# Mutating an antibody against a lipocalin-family protein

The target is a lipocalin/cytosolic fatty-acid binding domain-containing protein from Neoheterodontei.

Target sequence: MKDLVGKWKLDWDRNDNFEEYLKAVGLNILFRKAGKAVVPTEVIEQVDDDTWSLYVTASVRHSHLKFRFGEEVHETTMDGRKCVSTFSVNDDGVLVQYQRSLNPSVPDTVITRKRSSSNLFIQEYEAVGTKVKSTRKFIRLES

Starting antibody Fv: VH: EVQLVESGGGLVQPGGSLRLSCAASGLTSEIYFGSWVRQAPGKGLEWVSVFEGYRYTYNADSVKGRFTISRDNSKNTLYLQMNSLRAEDTAVYYCARPESGTIFGVWGQGTTVTVSS VL: DIQMTQSPSSLSASVGDRVTITCRASQSIGYFLNWYQQKPGKAPKLLIYAASYLQSGVPSRFSGSGSGTDFTLTISSLQPEDFAIYYCQEEGYSPNGFTFGPGTKVDIK

This is the structural model for those sequences.
Amino acid sequence: MKDLVGKWKLDWDRNDNFEEYLKAVGLNILFRKAGKAVVPTEVIEQVDDDTWSLYVTASVRHSHLKFRFGEEVHETTMDGRKCVSTFSVNDDGVLVQYQRSLNPSVPDTVITRKRSSSNLFIQEYEAVGTKVKSTRKFIRLES
Amino acid sequence: EVQLVESGGGLVQPGGSLRLSCAASGLTSEIYFGSWVRQAPGKGLEWVSVFEGYRYTYNADSVKGRFTISRDNSKNTLYLQMNSLRAEDTAVYYCARPESGTIFGVWGQGTTVTVSS
Amino acid sequence: DIQMTQSPSSLSASVGDRVTITCRASQSIGYFLNWYQQKPGKAPKLLIYAASYLQSGVPSRFSGSGSGTDFTLTISSLQPEDFAIYYCQEEGYSPNGFTFGPGTKVDIK
């Protein structure tokens, strides 16, 4: 988990299958094209011993979550979905976010964040029950 | 709360042109998405044109090649340029902006276009 | 192109009645379906999005259901302010449009 602390920017060239993921979670063609074009920055911080912070910023939009492992956090996703997320860390140090959709017609999402090297983390989205996955690569920004 | 006000409607002869405007007020500082929907007298709703801020415009087949949606972010205004107008283009024209993941979420009051000789 | 149909085209009902309106798409649109209400001389108003999600400020007597090709709008107990025209609309599932249904008029019996 501490491996993910830092400021990270999406490597736009390595944004695999994201439009199909967005379709699976209910975004229309316009919103899919807009979401594909956005290059977010993610900031992961430890606030205290038990509390973590995830900032996601892209253009004029932003999202900020403070979370403790195993505790539910209500959120509105950058694309406007109302969800309840639970964060955990598996044995490999992978940050797992189970994002439960409050709309029963929209699949839940599992988001994983795994540091692949000192300067690269891999984010994987899965629309639960659909087999649709997207892989996104983030590059560490110099401090 | 976002409020939308259309203007630029009026009477025009077939073959003529009009430009509709949609001014927004509220917390909207940049137009990423916009749309126009029309309703002929006594008829249902018909989508006309939708716009995504980077490059994507989708036009209904009935208006392709004749209508162009555009924006001016410095004026927080969406436009519909209507050329080669026909009698069947007579309608109330509404602009709409997204809300709740839906392109036609917030609507203006409409502006009336009448195409008649 | 996706064709949208609605049934019935009109209906008459009394205050307190349960009203059901159906919408059908010519091909699957998943849950990419919205419902709108339009009163005479007014702009349409979004009621339901993503087939079943109630828009903020819409009374709980409205509900939506369905997926794929068949969708239903239900008003559990009709109120005087609910006499209007109701439209369904497919929400850009494919790149070929944002098509509205023809509408269902709900009138006083």
């Amino acid at each position: 988990m501490k491996d993910l602390v830092g400021k990270w920017k999406l490597d736009w060239d390595r944004n695999d299958n994201f439009e199909e993921y967005l379709k699976a979670v209910g975004l229309n063609i316009l919103f899919r094209k807009a979401g594909k074009a956005v290059v977010p920055t993610e900031v992961i911080e430890q606030v205290d011993d038990d509390t973590w912070s995830l900032y996601v910023t892209a253009s004029v939009r932003h999202s900020h979550l403070k979370f403790r492992f195993g505790e539910e956090v209500h959120e509105t996703t950058m694309d406007g979905r109302k969800c309840v997320s639970t964060f955990s860390v598996n044995d490999d140090g992978v940050l797992v976010q189970y994002q439960r959709s409050l709309n029963p017609s929209v699949p839940d999402t599992v988001i994983t964040r795994k540091r692949s090297s000192s300067n690269l983390f891999i984010q994987e989205y899965e629309a639960v029950g659909t087999k649709v996955k997207s892989t996104r690569k983030f590059i560490r920004l110099e401090s | 709360e976002v409020q939308l006000v259309e203007s630029g409607g009026g009477l025009v002869q077939p073959g003529g042109s009009l430009r509709l405007s949609c001014a927004a007020s509220g917390l909207t500082s940049e137009i990423y998405f916009g749309s126009w929907v029309r309703q002929a007298p006594g008829k249902g709703l018909e989508w006309v044109s939708v716009f995504e801020g980077y490059r994507y415009t989708y036009n209904a087949d009935s208006v392709k090649g004749r209508f162009t949606i555009s924006r001016d972010n410095s004026k927080n205004t969406l436009y519909l340029q209507m050329n080669s107008l026909r009698a069947e283009d007579t309608a109330v024209y509404y602009c709409a902006r997204p809300e709740s993941g839906t392109i036609f979420g917030v609507w203006g009051q409409g502006t009336t276009v009448t195409v008649s000789s | 192109d996706i064709q949208m149909t609605q049934s019935p085209s009109s209906l008459s009902a009394s205050v307190g009645d349960r009203v059901t309106i159906t919408c059908r798409a010519s091909q699957s649109i998943g849950y990419f379906l919205n419902w709108y209400q339009q009163k005479p001389g007014k702009a349409p108003k979004l009621l339901i999005y993503a087939a079943s999600y109630l828009q903020s400020g819409v009374p709980s007597r409205f509900s939506g259901s369905g997926s794929g090709t068949d969708f239903t709008l239900t008003i559990s107990s009709l109120q005087p302010e609910d006499f209007a025209i109701y439209y369904c609309q497919e929400e850009g599932y494919s790149p070929n449009g944002f098509t509205f249904g023809p509408g269902t008029k709900v009138d006083i019996k």

The target's site comprises helical residues K23, I29 to A34 and A37, plus loop residues G26 to N28, V60 and N103 to S105. Numbering is sequential along each chain, not by an antibody scheme.

All structures and outcomes here are computed predictions about the interface, not measurements. Each mutant is made from and compared with the reference, the best design so far.

## 1. Heavy V50W

Heavy V50, in CDR-H2, rests against target L30. Is tryptophan here a gain or a loss for binding?

Result: A large predicted loss, so the starting design remains the reference. No reliable pose emerges. The indole ring probably needs more room than the space beside L30 offers.

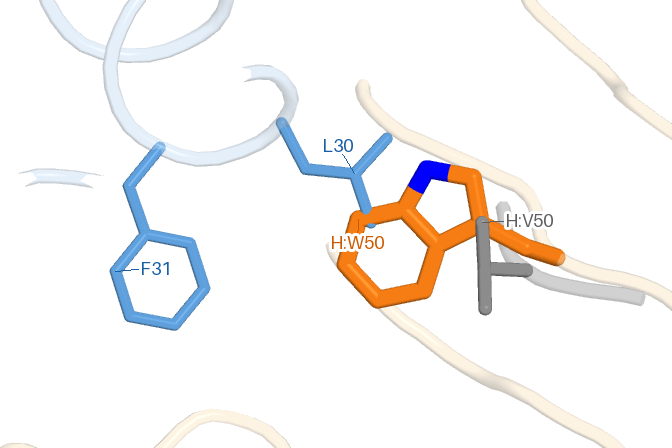
Heavy V50W with target L30 and F31, showing the old side chain in gray, the new in orange and target residues in blue. These views use one predicted model apiece and draw its polar contacts as dashes; a bond that most other predictions lack is treated as absent in the text.

## 2. Light Y31L

Light Y31, in CDR-L1, hydrogen-bonds to the backbone of target A24 and G26 and contacts G26, S105, V106 and P107. How does leucine change binding?

Result: It sharply erodes predicted binding, leaving the pose uncertain. Leucine lacks both the hydroxyl and the flat ring, and either could matter.

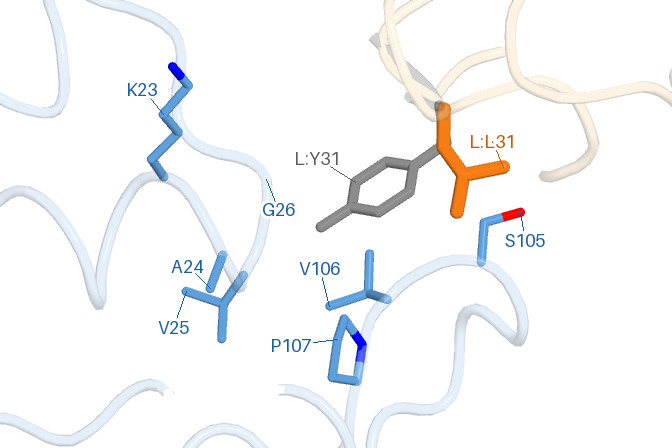
Light Y31L with target A24, G26 and S105 to P107.

## 3. Light A50S

Light A50, in CDR-L2, only grazes target N103 and S105. How does a serine mutant fare against the reference?

Result: It fares better in the prediction and becomes the reference. Light S50 hydrogen-bonds to N103 and makes a backbone hydrogen bond with S105. A small hydroxyl-bearing residue seems to suit this polar loop.

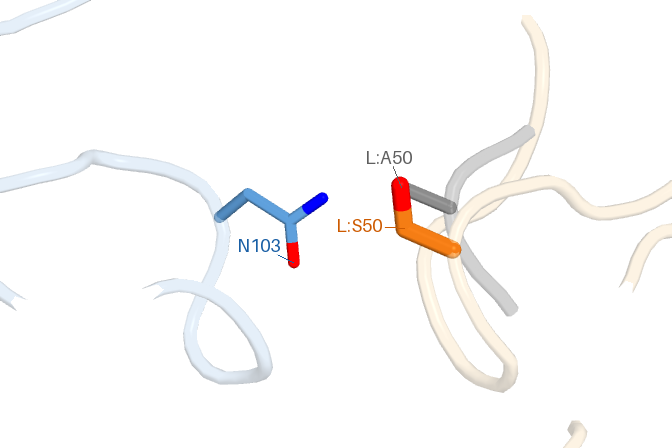
Light A50S with target N103.

## 4. Heavy Y32F, V50D and Y56K

Heavy Y32 brushes target S59, while heavy V50 and Y56 lie against target L30 and K33, respectively. How do these mutations change engagement?

Result: They greatly weaken modelled engagement, with no dependable pose. Aspartate beside nonpolar L30 and lysine beside positive K33 are both plausible costs, but their effects cannot be separated.

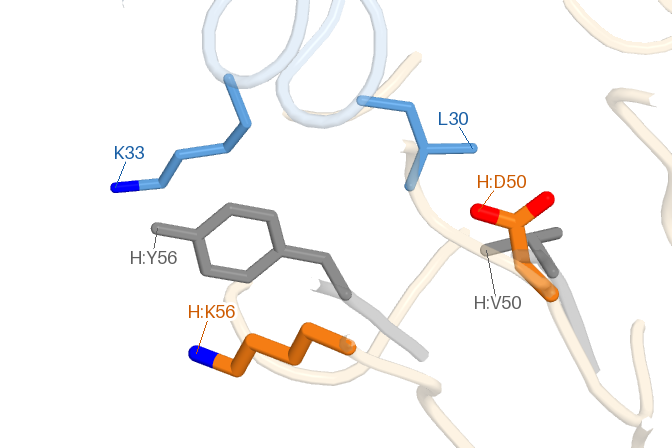
Heavy V50D and Y56K with target L30 and K33.

## 5. Light Y53S

Light Y53, in CDR-L2, lies across target L102, N103 and P104. What happens to affinity with serine here?

Result: Predicted affinity rises, and the mutation joins light A50S in the reference. Serine hydrogen-bonds to target N103 and S105, suggesting that polar pairing serves this loop better than ring packing. Elsewhere, heavy Y32 gains contact with target R61, and light Y31 loses contact with target S105.

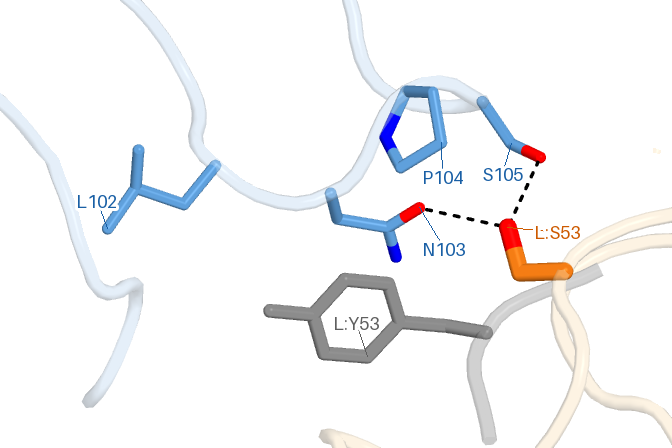
Light Y53S with target L102 to S105.

## 6. Heavy R55E and P98L, light Y93A

Heavy R55 skims target A37, and heavy P98 meets target F31. Light Y93 leans on target K23 and makes a backbone hydrogen bond with R32. Do these mutations favor complex formation?

Result: Formation is strongly disfavored in the prediction, and no pose is convincing. Losing the tyrosine's packing or the proline's rigidity could each contribute.

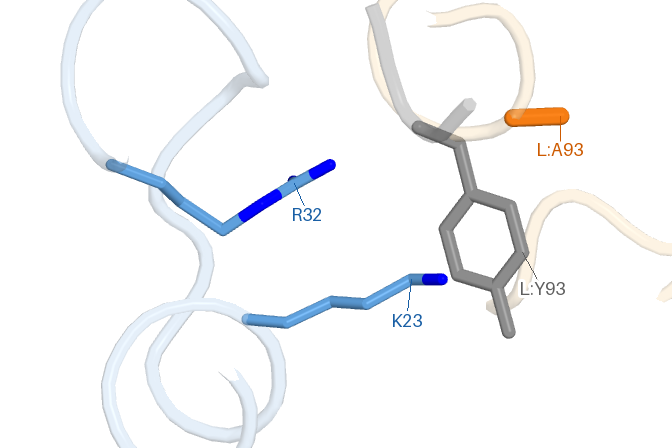
Light Y93A with target K23 and R32.

## 7. Heavy Y32R and Y58H, light Y93K

Heavy Y32 contacts target V60 and R61, heavy Y58 covers target I29 and L30, and light Y93 engages target K23 and R32. Is replacing these tyrosines a gain or a loss?

Result: A large computed loss, without a trustworthy pose. The new positive charges may repel the target's basic residues, and histidine offers less nonpolar surface. No single mutation can be blamed.

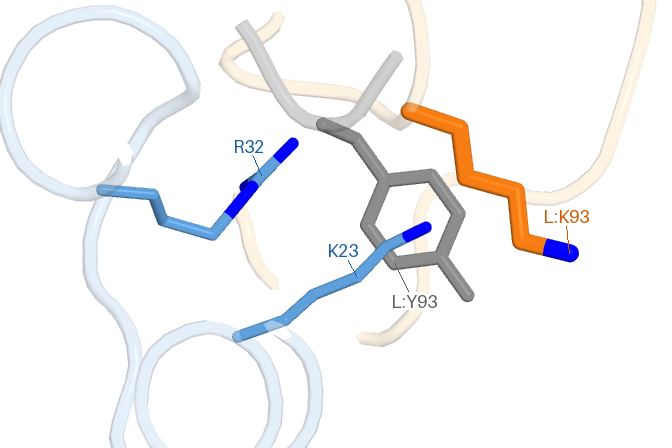
Light Y93K with target K23 and R32.

## 8. Light G92I

Light G92, in CDR-L3, forms a backbone-to-backbone hydrogen bond with target I29. What does isoleucine do to binding?

Result: It severely erodes predicted binding, and the antibody cannot be placed reliably. A branched side chain probably obstructs the close approach of the two backbones.

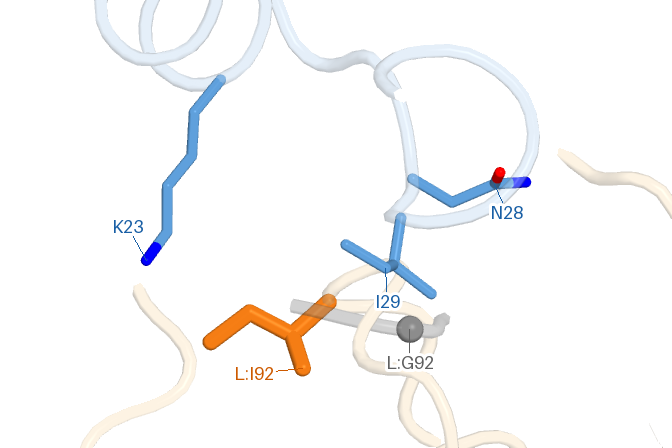
Light G92I with target K23, N28 and I29.

## 9. Heavy Y56Q

Heavy Y56, in CDR-H2, lies along target K33. How does a glutamine mutant fare?

Result: It is predicted to fare far worse, with no settled pose. Flexible glutamine is likely a poor substitute for a flat ring against the lysine's hydrocarbon stem.

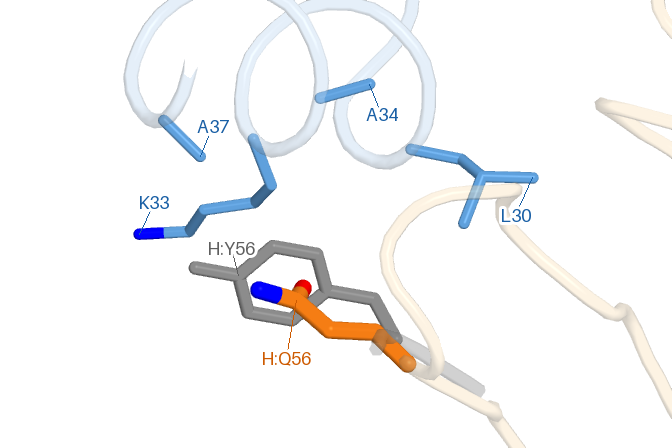
Heavy Y56Q with target L30, K33, A34 and A37.

## 10. Light G92L

Light G92 pairs with the backbone of target I29. How does leucine change engagement?

Result: It greatly weakens predicted engagement and yields no credible pose. Leucine branches farther from the backbone than isoleucine yet also fails, suggesting a need for glycine's small size or conformational freedom.

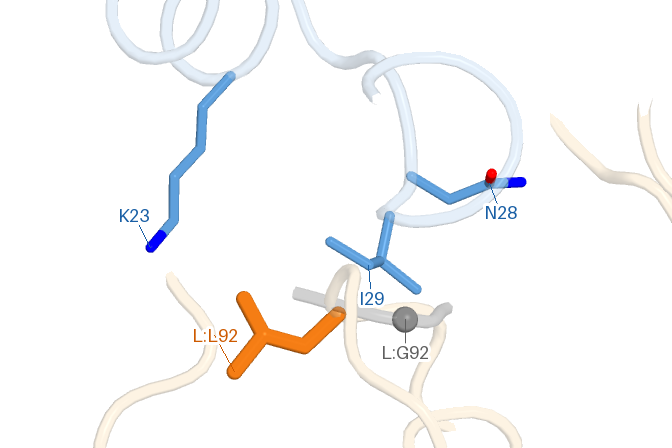
Light G92L with target K23, N28 and I29.

## 11. Heavy E52V and G101N, light E91P

Heavy E52 contacts target L30 and A34, and heavy G101 grazes target N28 and F31. Light E91 touches and hydrogen-bonds to target N28. What happens to affinity?

Result: Predicted affinity falls steeply, and the pose is unresolved. Proline cannot reproduce glutamate's hydrogen bonding and may distort CDR-L3, though the heavy mutations could also be responsible.

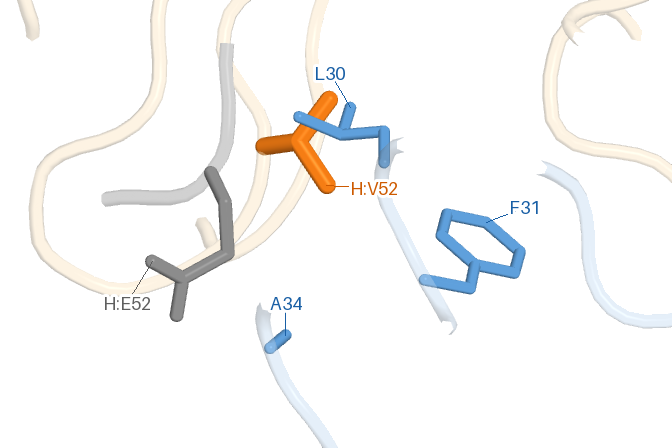
Heavy E52V with target L30, F31 and A34.

## 12. Heavy F33R and G34A, light F32N

Heavy F33 sits against target L30, F31 and A34, while heavy G34 has no consistent contact. Light F32 spans target K23 and G26 to N28. Is complex formation favored or disfavored?

Result: Strongly disfavored in the model, with no reliable arrangement. Swapping both rings for polar side chains probably sacrifices packing, but the individual effects are unknown.

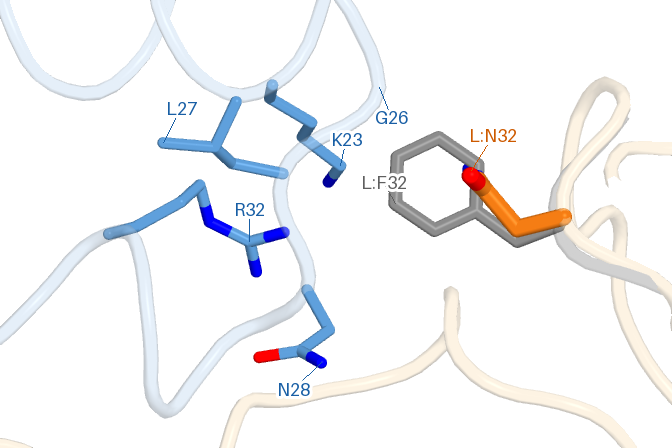
Light F32N with target K23, G26 to N28 and R32.

## 13. Light F98L

Light F98, in CDR-L3, presses against target N28 and I29. Is leucine a gain or a loss?

Result: A large predicted loss, with the pose in doubt. Leucine is also nonpolar, so hydrophobicity alone appears insufficient here.

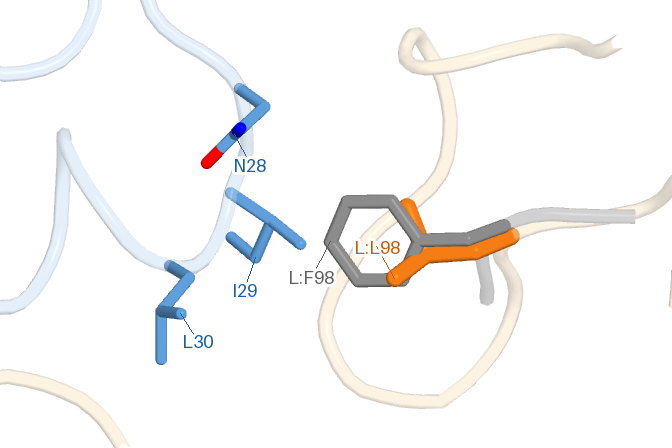
Light F98L with target N28, I29 and L30.

## 14. Light F98I

The reference retains light F98 against target N28 and I29. How does isoleucine change binding?

Result: It sharply erodes predicted binding, again without a dependable pose. The failure of both aliphatic replacements suggests that the ring's reach or flatness matters.

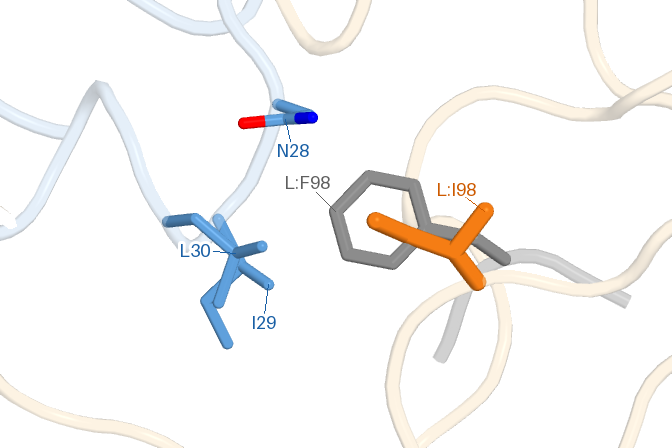
Light F98I with target N28, I29 and L30.

## 15. Heavy F33T

Heavy F33, in CDR-H1, touches target L30, F31 and A34. How does a threonine mutant fare?

Result: About equally in the prediction, so the reference stands. Threonine keeps only the F31 contact, and light F98 loses target I29. However, heavy E52, Y56 and Y58 gain contacts with target F31, A34 and K33, respectively, which may compensate.

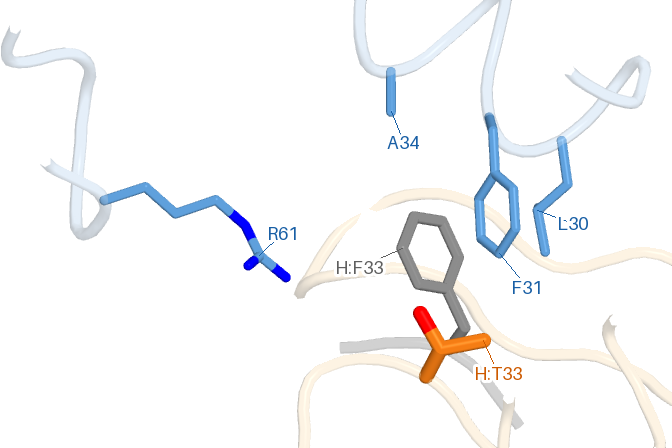
Heavy F33T with target L30, F31, A34 and R61.

## 16. Heavy Y56W

Heavy Y56 rests on target K33. How does tryptophan change engagement?

Result: It greatly weakens computed engagement. Tryptophan still touches K33, but the pose shifts. Since glutamine also fails, this position seems to need tyrosine's particular size and shape.

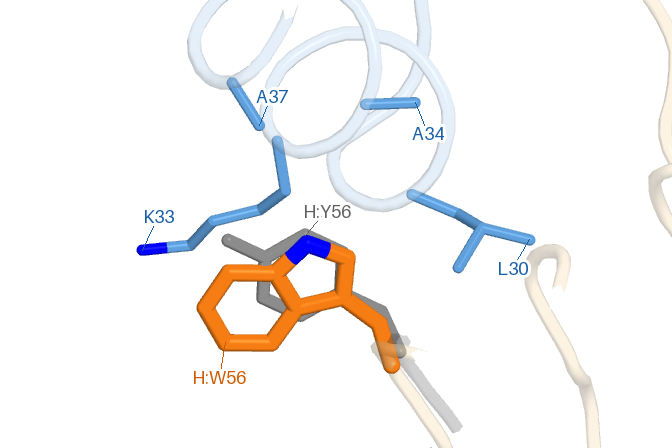
Heavy Y56W with target L30, K33, A34 and A37.

## 17. Heavy Y54L, light S52L and S94H

Heavy Y54 brushes target S59 and V60, light S52 hydrogen-bonds to target S105, and light S94 skims target I29. What happens to affinity?

Result: Predicted affinity rises, and all three mutations are kept. Heavy L54 has no lasting contact, while light L52 and H94 only graze target S105 and I29, respectively. Heavy I103 gains contact with target F31. Light Y31 regains target S105 but loses its packing against G26 and its hydrogen bonds to the A24 and G26 backbone. These mixed changes do not clearly explain the gain or single out a mutation.

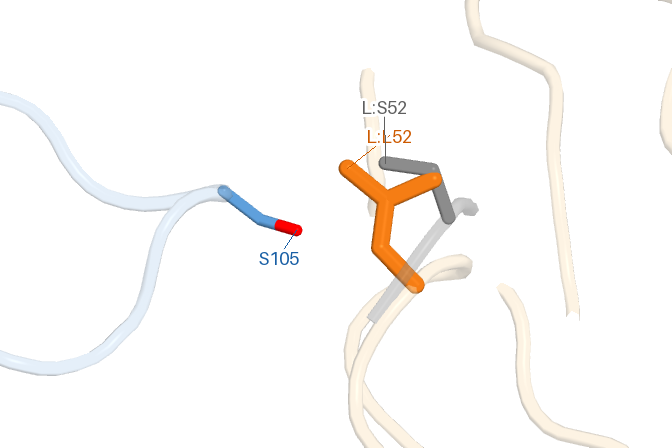
Light S52L with target S105.

## What does this target want from a binder?

The best design carries heavy Y54L and light A50S, S52L, Y53S and S94H. It is predicted to bind far better than the start, with a confidently modelled interface.

Final sequence: VH: EVQLVESGGGLVQPGGSLRLSCAASGLTSEIYFGSWVRQAPGKGLEWVSVFEGLRYTYNADSVKGRFTISRDNSKNTLYLQMNSLRAEDTAVYYCARPESGTIFGVWGQGTTVTVSS VL: DIQMTQSPSSLSASVGDRVTITCRASQSIGYFLNWYQQKPGKAPKLLIYSALSLQSGVPSRFSGSGSGTDFTLTISSLQPEDFAIYYCQEEGYHPNGFTFGPGTKVDIK

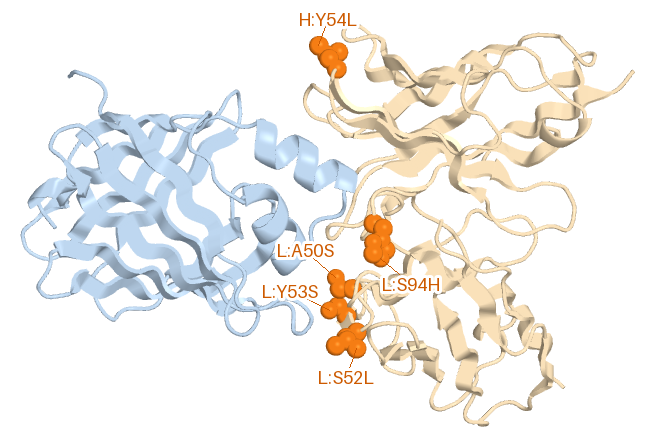
The final complex, with the target pale blue, the binder pale orange and side chains that differ from the start as orange spheres.

The predictions favor closely fitted packing around target N28 to A34: compact valine at heavy 50, tyrosine at heavy 56 and phenylalanine at light 98. They also favor glycine at light 92 for backbone pairing, tyrosine over leucine at light 31, and small hydrogen-bonding serines at light 50 and 53, facing the target's N103 loop.

Heavy E52, Y58 and P98 and light F32, E91 and Y93 also carry the interface, but are mutated only in combination, so their individual needs remain uncertain. Heavy 33 tolerates threonine.

The predictions argue against bulk at heavy 50 or light 92, aliphatic replacements at light 98, and glutamine or tryptophan at heavy 56. More tentatively, they discourage new positive charges facing the target's lysines and arginines.